# Changes at the interface of an antibody Fv with an IS110 family transposase

Target, an IS110 family transposase (residues unprefixed): MKYYSGLDVSLKETFISIVDEKGKIVKEEVVASESDAIAKCLLDQDKRYEVIGIESGQLSISMCKELRSFGLPVVCVDARHMAAALDFFRN

Starting Fv (heavy chain H: and light chain L:, each numbered sequentially): VH: EVQLVESGGGLVKPGGSLRLSCAASGFTLSDASMNWVRQAPGKGLEWVGRIEDKLYGRPTDYAAPVKGRFTISRDDSKNTLYLQMNSLKSEDTAVYYCTTIGAVPTGKEIKGYWGQGTLVTVSS VL: QSVLTQPPSVSGAPGQRVTISCTGSSSNIGGSNVVYWYQQLPGTAPKLIIYGKKLRPSGVPDRFSASKSGPSASLAITGLQAEDEADYYCQSHGDNPEEPVVFGTGTKVTVL

This is the structural model for those sequences.
Amino acid sequence: MKYYSGLDVSLKETFISIVDEKGKIVKEEVVASESDAIAKCLLDQDKRYEVIGIESGQLSISMCKELRSFGLPVVCVDARHMAAALDFFRN
Amino acid sequence: EVQLVESGGGLVKPGGSLRLSCAASGFTLSDASMNWVRQAPGKGLEWVGRIEDKLYGRPTDYAAPVKGRFTISRDDSKNTLYLQMNSLKSEDTAVYYCTTIGAVPTGKEIKGYWGQGTLVTVSS
Amino acid sequence: QSVLTQPPSVSGAPGQRVTISCTGSSSNIGGSNVVYWYQQLPGTAPKLIIYGKKLRPSGVPDRFSASKSGPSASLAITGLQAEDEADYYCQSHGDNPEEPVVFGTGTKVTVL
Repeated sequence: MKYYSGLDVSLKETFISIVDEKGKIVKEEVVASESDAIAKCLLDQDKRYEVIGIESGQLSISMCKELRSFGLPVVCVDARHMAAALDFFRN
Repeated sequence: EVQLVESGGGLVKPGGSLRLSCAASGFTLSDASMNWVRQAPGKGLEWVGRIEDKLYGRPTDYAAPVKGRFTISRDDSKNTLYLQMNSLKSEDTAVYYCTTIGAVPTGKEIKGYWGQGTLVTVSS
Repeated sequence: QSVLTQPPSVSGAPGQRVTISCTGSSSNIGGSNVVYWYQQLPGTAPKLIIYGKKLRPSGVPDRFSASKSGPSASLAITGLQAEDEADYYCQSHGDNPEEPVVFGTGTKVTVL
């Protein structure tokens, strides 16, 4: 089973969504906007992610670099491209 | 289990060339950023260069002392990382490690991986 | 070329706490939320013991911890054991994009 995640990073909090390849939401969670907290949430699911999208914004470039350093397949996308990217990878 | 195994070290004269290999097992090499790190005898760790994973298009970066002389490549079909070293100098003498540097998820484990190292000696 | 400075050595008795500093600049450690730490036992390859700011890889005991403040990072070892006698390195990015990986100068921990 292939999994995908979307990250909506705000100044204080990040909304995490994890979906499977069929589009079913597996998990949704809010964590502190810190790379350690986000990485822990994603890695604790014991799942292999094909791609993890971060919406582009003020914090997204630095957060993307930090999450990549955890071995996570993170890319920066804008909100419109986030939805299209998830649909594209599912199909 | 994950293993990284370096080979190809040895004695070489200044100005010579040597190719190091790093065979990976237990994970797919192209899914990780891979690095070469060296350690001269009795000295600290020195980053040599890296090749990014396939998601980022596999760009390479090199430390200034080796840029233009060393080339990192990978062969995904053999799950193997390479370091081509040209125009070798005595200051290149070191144990060379291949490594993820950072942590990577493998199964239920999250670990950093380092090979055992291979010794390169550049001497007249 | 960026330098991450560590003390050459620290020592402690079994059961004690030791700390290892890693001092860089506002451009390297101060600009990063990620500082890695490595343990190198004599004659072996380095082993990652801290990644991110404070995360430990699988199998690393919680008596190893890390913190970061401005241009400085610190590794703490509590409940010091004989097996902790090793060299320790911090790692961050350098001052420039051309230096994506810079190791600290290294610290030898001696267990008395």

All structures and outcomes were computed rather than measured, each effect coming from a comparison of predicted interfaces.

## The target segment from E66 to V75

Round 1 evaluated Y to L at position H:56 with L to K at position L:55, and the result was a looser predicted binder than the starting design, the initial running best. H:Y56 in CDR-H2 had rested against R68, V74 and V75, hydrogen bonding to R68 and the V74 backbone, while L:L55 in CDR-L2 had covered D36 and F70. The variant could not be placed reliably, and neither change could be blamed alone.

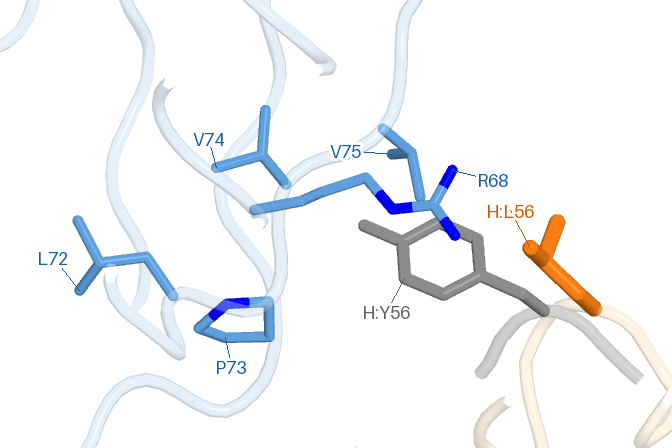
Y to L at position H:56, overlaid on the earlier pose, with the old side chain gray, the new one orange and target residues including R68, V74 and V75 blue. Dashes in these pictures mark polar contacts in a single prediction; the discussion ignores those that don't recur across predictions.

In round 2, the predicted affinity conferred by Y to P at position L:36 trailed that of the running best. This CDR-L1 tyrosine had hydrogen bonded to the side chain and backbone of S69. Proline cannot supply those bonds, which may explain why no dependable binding mode emerged.

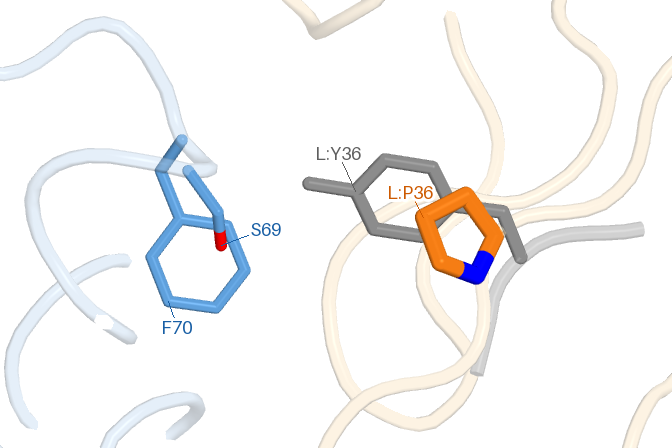
Y to P at position L:36, beside S69 and F70.

With P to I at position H:105, the round 3 binder was predicted to grip the target worse. The proline had lain against L43 and G71. Its bulkier, less constrained replacement may have disturbed CDR-H3, although the modelled complex was too uncertain to show this.

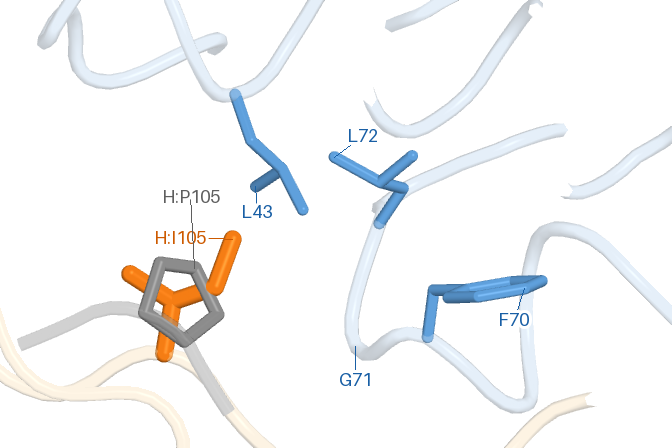
P to I at position H:105, near L43, G71 and L72.

For the round 4 variant, L to K at position H:55 with N to R at position L:33, the computed strength of binding shrank. H:L55 had met the nonpolar P73 and V75, and L:N33 had leaned on E66. Lysine plausibly suited that hydrophobic patch poorly, but the changes were not separated and their new contacts were unresolved.

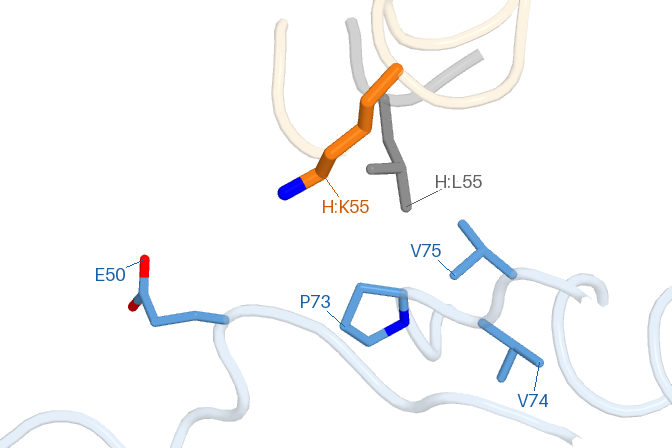
L to K at position H:55, overlaid on the earlier pose near P73 and V75.

In the presence of L to Y at position H:55, in round 5, predicted binding appeared diminished. No trustworthy placement was found. The surface formed by P73 and V75 may have accommodated leucine more readily than a large ring with a polar tip.

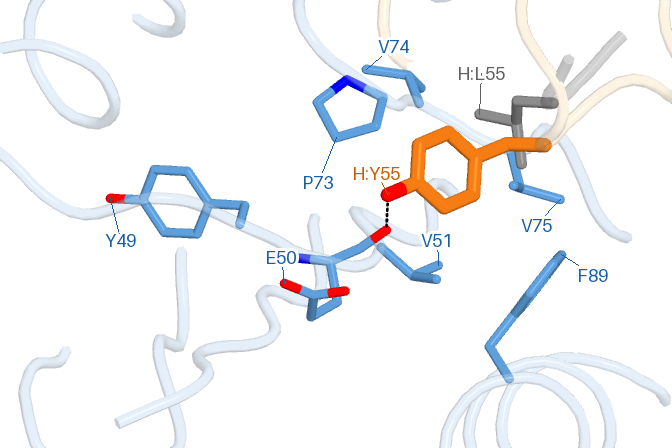
L to Y at position H:55, with P73, V75 and F89.

## The light chain facing D36 and F70

Round 6 evaluated D to A at position H:31, K to N at position L:54 and L to R at position L:55, yielding a looser predicted binder. Alanine could not retain the salt bridge from H:D31 in CDR-H1 to R48. L:K54 had bonded to D36 through its own backbone, and L:L55 had offered nonpolar surface to F70. Without a reliable complex, the cause remained open.

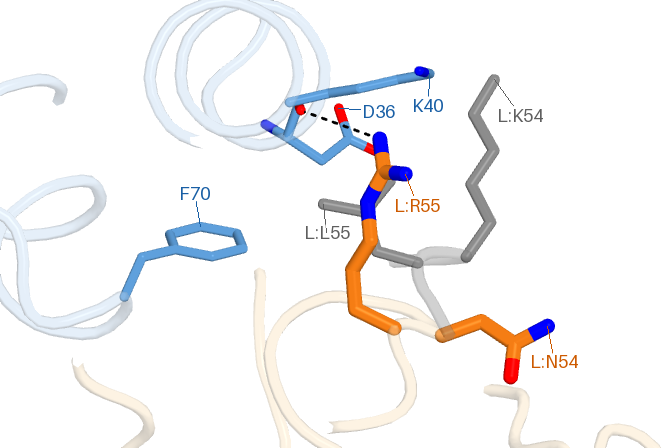
L to R at position L:55 and K to N at position L:54, near D36, K40 and F70.

In round 7, the modelled affinity conferred by Y to G at position L:36 and G to P at position L:52 fell below that of the running best. The first change removed the side chain that bonded to S69, and the second constrained a CDR-L2 position that had only grazed D36 and F70. Either could have mattered, as the variant's placement was uncertain.

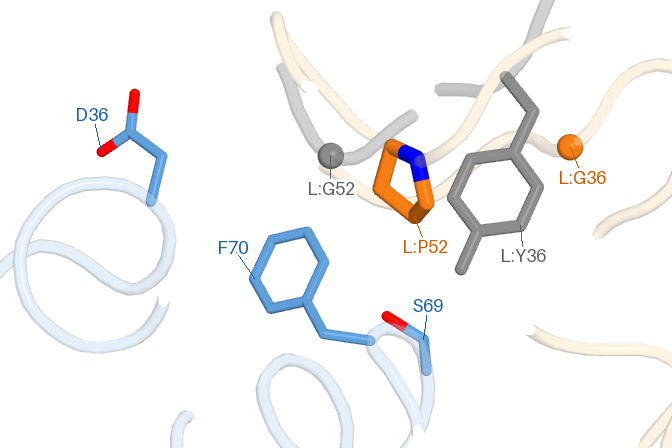
Y to G at position L:36 and G to P at position L:52, with D36, S69 and F70.

With E to D at position H:52, G to L at position L:52 and L to K at position L:55, the round 8 binder was expected to grip worse. H:E52 had formed a salt bridge with R68, which the shorter aspartate might have struggled to reach. The light chain changes added bulk and charge near D36 and F70, but no credible geometry distinguished these effects.

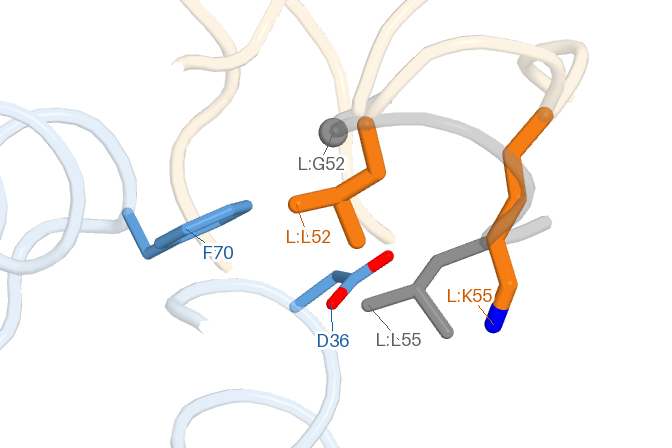
G to L at position L:52 and L to K at position L:55, beside D36 and F70.

For the round 9 variant, G to K at position L:52, predicted binding strength shrank. Despite the nearby acidic D36, the Fv found no well-defined orientation. As with proline and leucine, the site may have lacked room for a side chain or needed glycine's backbone freedom.

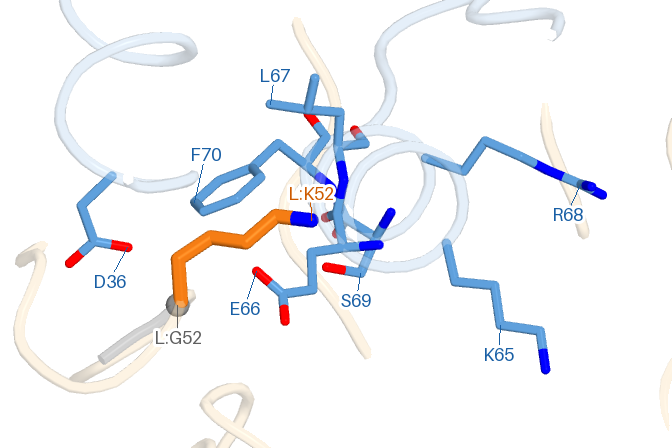
G to K at position L:52, overlaid on the earlier pose near D36, E66 and F70.

## CDR-H2 and CDR-L1 around R68 and E66

In round 10, in the presence of D to E at position H:31, L to V at position H:55 and Y to M at position H:56, predicted binding appeared essentially unaffected. H:E31 kept the R48 salt bridge but approached the like-charged E50, and H:V55 still covered P73 and V75. H:M56 lay against R68 without the tyrosine's hydrogen bonds or strand contacts, and H:P105 left G71. A new salt bridge from H:D53 to R68 may have offset these losses. The changes were not kept.

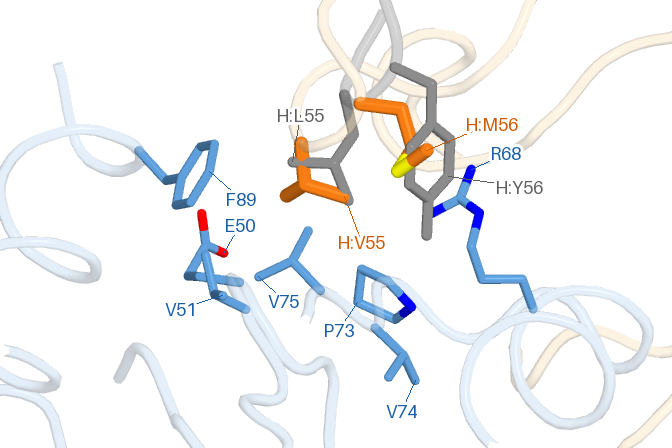
L to V at position H:55 and Y to M at position H:56, with R68, P73 and V75.

Round 11 evaluated V to R at position L:34 with L to R at position L:55, giving a looser computed binder than the running best. L:V34 had sat against E66, and L:L55 against D36 and F70. Although arginine complements acids, the complex was poorly defined, perhaps because these sites suited compact side chains.

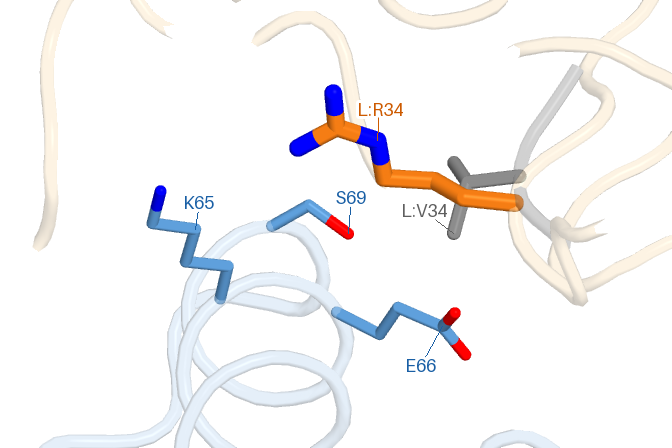
V to R at position L:34, near K65, E66 and S69.

In round 12, the predicted affinity conferred by Y to F at position H:56 trailed that of the running best. Removing only the hydroxyl left the binding mode uncertain, suggesting that the hydrogen bonds to R68 and the V74 backbone mattered. Methionine had been tolerated without them, but alongside other changes and a new salt bridge.

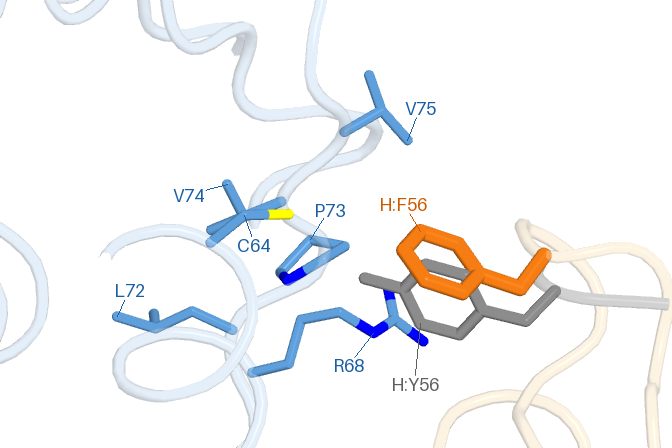
Y to F at position H:56, with R68, L72 and V74.

## CDR-H3, CDR-L3 and their surroundings

With G to R at position H:102, the round 13 binder was predicted to grip the target better, and it became the running best. Direct contacts did not explain this, since glycine had only skimmed S69 and arginine only skimmed F70 and G71. However, H:I101, H:I110 and L:Y36 all settled against F70, while H:P105 left G71. The benefit may thus have come indirectly, from better enclosure of the F70 ring.

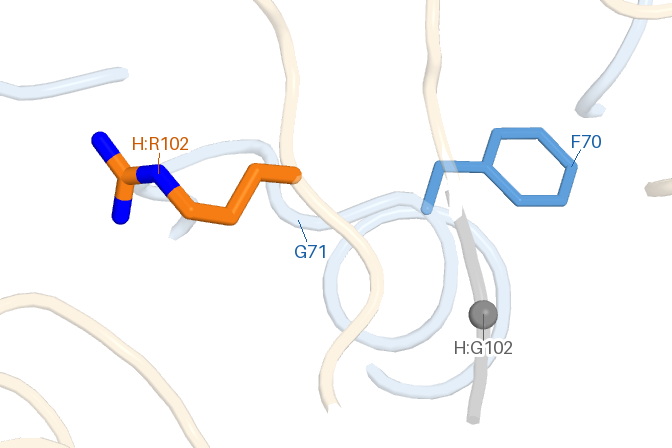
G to R at position H:102, near F70 and G71, with the old binder overlaid on the new pose.

For the round 14 variant, I to V at position H:101, T to Y at position H:106 and K to I at position H:108, modelled binding strength declined. H:V101 still met F70, and H:Y106 lay against D46, which threonine had scarcely reached. H:I108 only brushed L43, whereas lysine had engaged L43 and D46. Reduced contact there, or a smaller side chain on F70, could have been responsible.

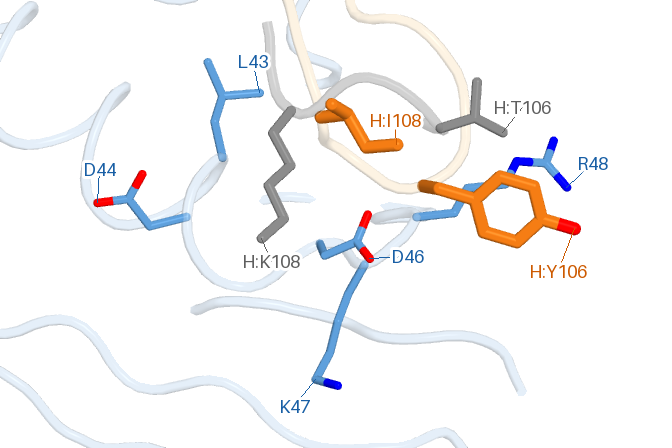
K to I at position H:108 and T to Y at position H:106, near L43, D46 and R48.

In round 15, in the presence of D to M at position H:53, A to Q at position H:103 and P to A at position H:105, predicted binding appeared enhanced. H:M53 exchanged the aspartate's salt bridge with R68 for nonpolar contact with G71 and P73. H:Q103 kept alanine's contact with L72, extended to L43 and R48, and hydrogen bonded to the K47 backbone, while position H:105 stayed peripheral. Elsewhere, H:Y56 bonded to the L72 backbone, H:I110 reached L72, and H:E52 lost its bridge to R68. Closer packing and backbone bonds apparently outweighed the lost charge pairs, and the changes were carried forward together.

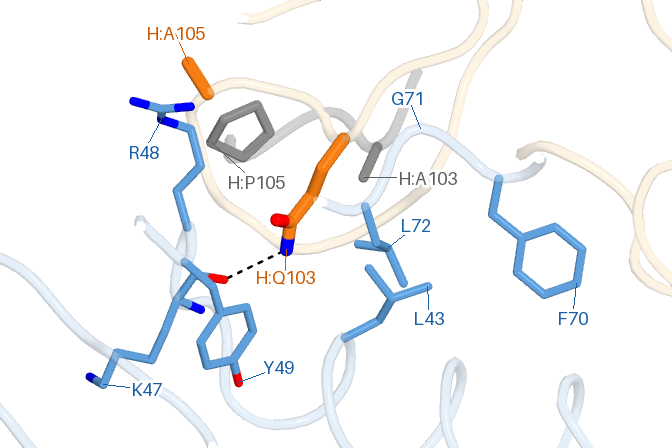
A to Q at position H:103 and P to A at position H:105, with L43, K47, R48 and L72.

Round 16 evaluated K to G at position H:108 with H to L at position L:93, producing a tighter predicted binder than the running best. In CDR-L3, histidine had made no consistent contact, whereas leucine lay along K65, E66 and S69 of a target helix. The L:G94 backbone bonded to K65, and L:S32 replaced L:N33 in resting against E66. H:G108 gave up most of the lysine's contact with D46. The broader helix contact offered a plausible, though unisolated, explanation, and both changes were kept.

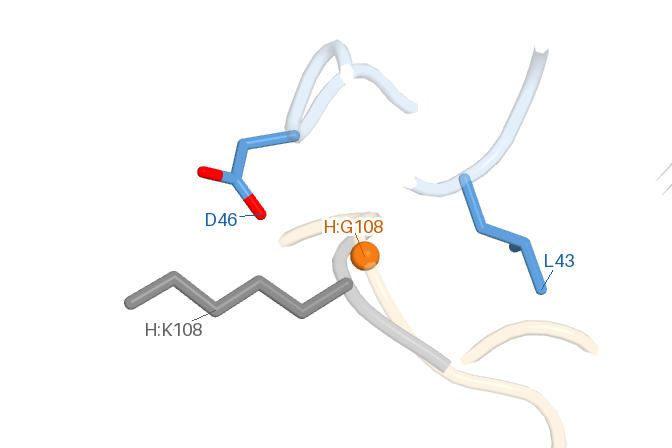
K to G at position H:108, beside L43 and D46.

In round 17, the expected affinity conferred by T to E at position H:106 roughly equalled that of the running best. Both residues merely skirted D46, which probably limited any repulsion. H:Q103 lost its L43 contact and K47 backbone bond at no evident cost. The change was not retained.

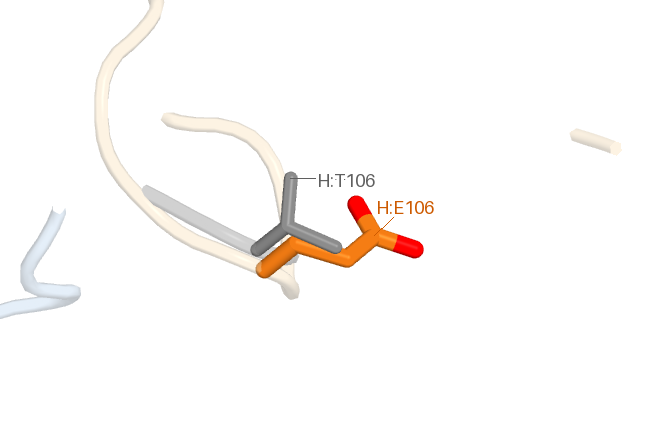
T to E at position H:106, with no target residue near enough to be drawn.

With V to I at position H:104, L to Y at position L:55 and P to F at position L:100, the round 18 binder was predicted to grip worse. Each change added contact: the H:I104 backbone bonded to the previously marginal R48, L:Y55 reached K40 as well as D36, and L:F100 met K65 where proline had had no steady partner. L:K53 also gained salt bridges to E34 and D36. However, H:D31 lost its bridge to R48, and H:Q103 and H:I110 withdrew from L72, losses that may have outweighed the gains.

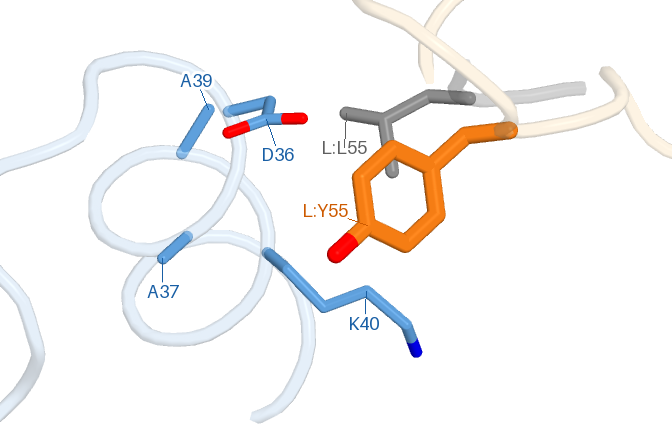
L to Y at position L:55, near D36 and K40.

## The interface as a whole

The overall best design came from round 16 and was predicted to bind far better than the start. It carried D to M at position H:53, G to R at H:102, A to Q at H:103, P to A at H:105, K to G at H:108 and H to L at L:93.

Final Fv: VH: EVQLVESGGGLVKPGGSLRLSCAASGFTLSDASMNWVRQAPGKGLEWVGRIEMKLYGRPTDYAAPVKGRFTISRDDSKNTLYLQMNSLKSEDTAVYYCTTIRQVATGGEIKGYWGQGTLVTVSS VL: QSVLTQPPSVSGAPGQRVTISCTGSSSNIGGSNVVYWYQQLPGTAPKLIIYGKKLRPSGVPDRFSASKSGPSASLAITGLQAEDEADYYCQSLGDNPEEPVVFGTGTKVTVL

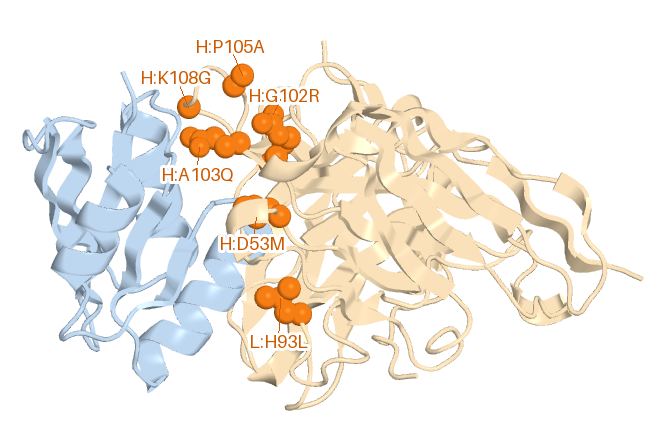
The final complex, with the target pale blue, the binder pale orange and side chains differing from the start as orange spheres.

The predictions favored nonpolar coverage of L43, F70 and L72, supplied by isoleucines at H:101 and H:110, tyrosines at L:36 and L:51, and a glutamine at H:103 that also reached the K47 backbone. Arginine at H:102 was the only individually isolated gain, despite ending near the like-charged R48. Around P73 and V75, the favored arrangement had methionine at H:53, a modest aliphatic residue at H:55 and tyrosine at H:56. Leucine at L:93 covered the helix from K65 to S69, while polar anchors joined H:D31 to R48, L:Y36 to S69, H:Y56 to the target backbone and the CDR-L2 backbone to D36.

The predictions disfavored proline at L:36, lysine in place of glycine at L:52, tyrosine at H:55, phenylalanine at H:56 and isoleucine at H:105. Basic residues at H:55, L:33, L:34 or L:55 also fared poorly, although only tested in combination. Extra contacts at the rim were not favored when they came with losses at L72 and R48.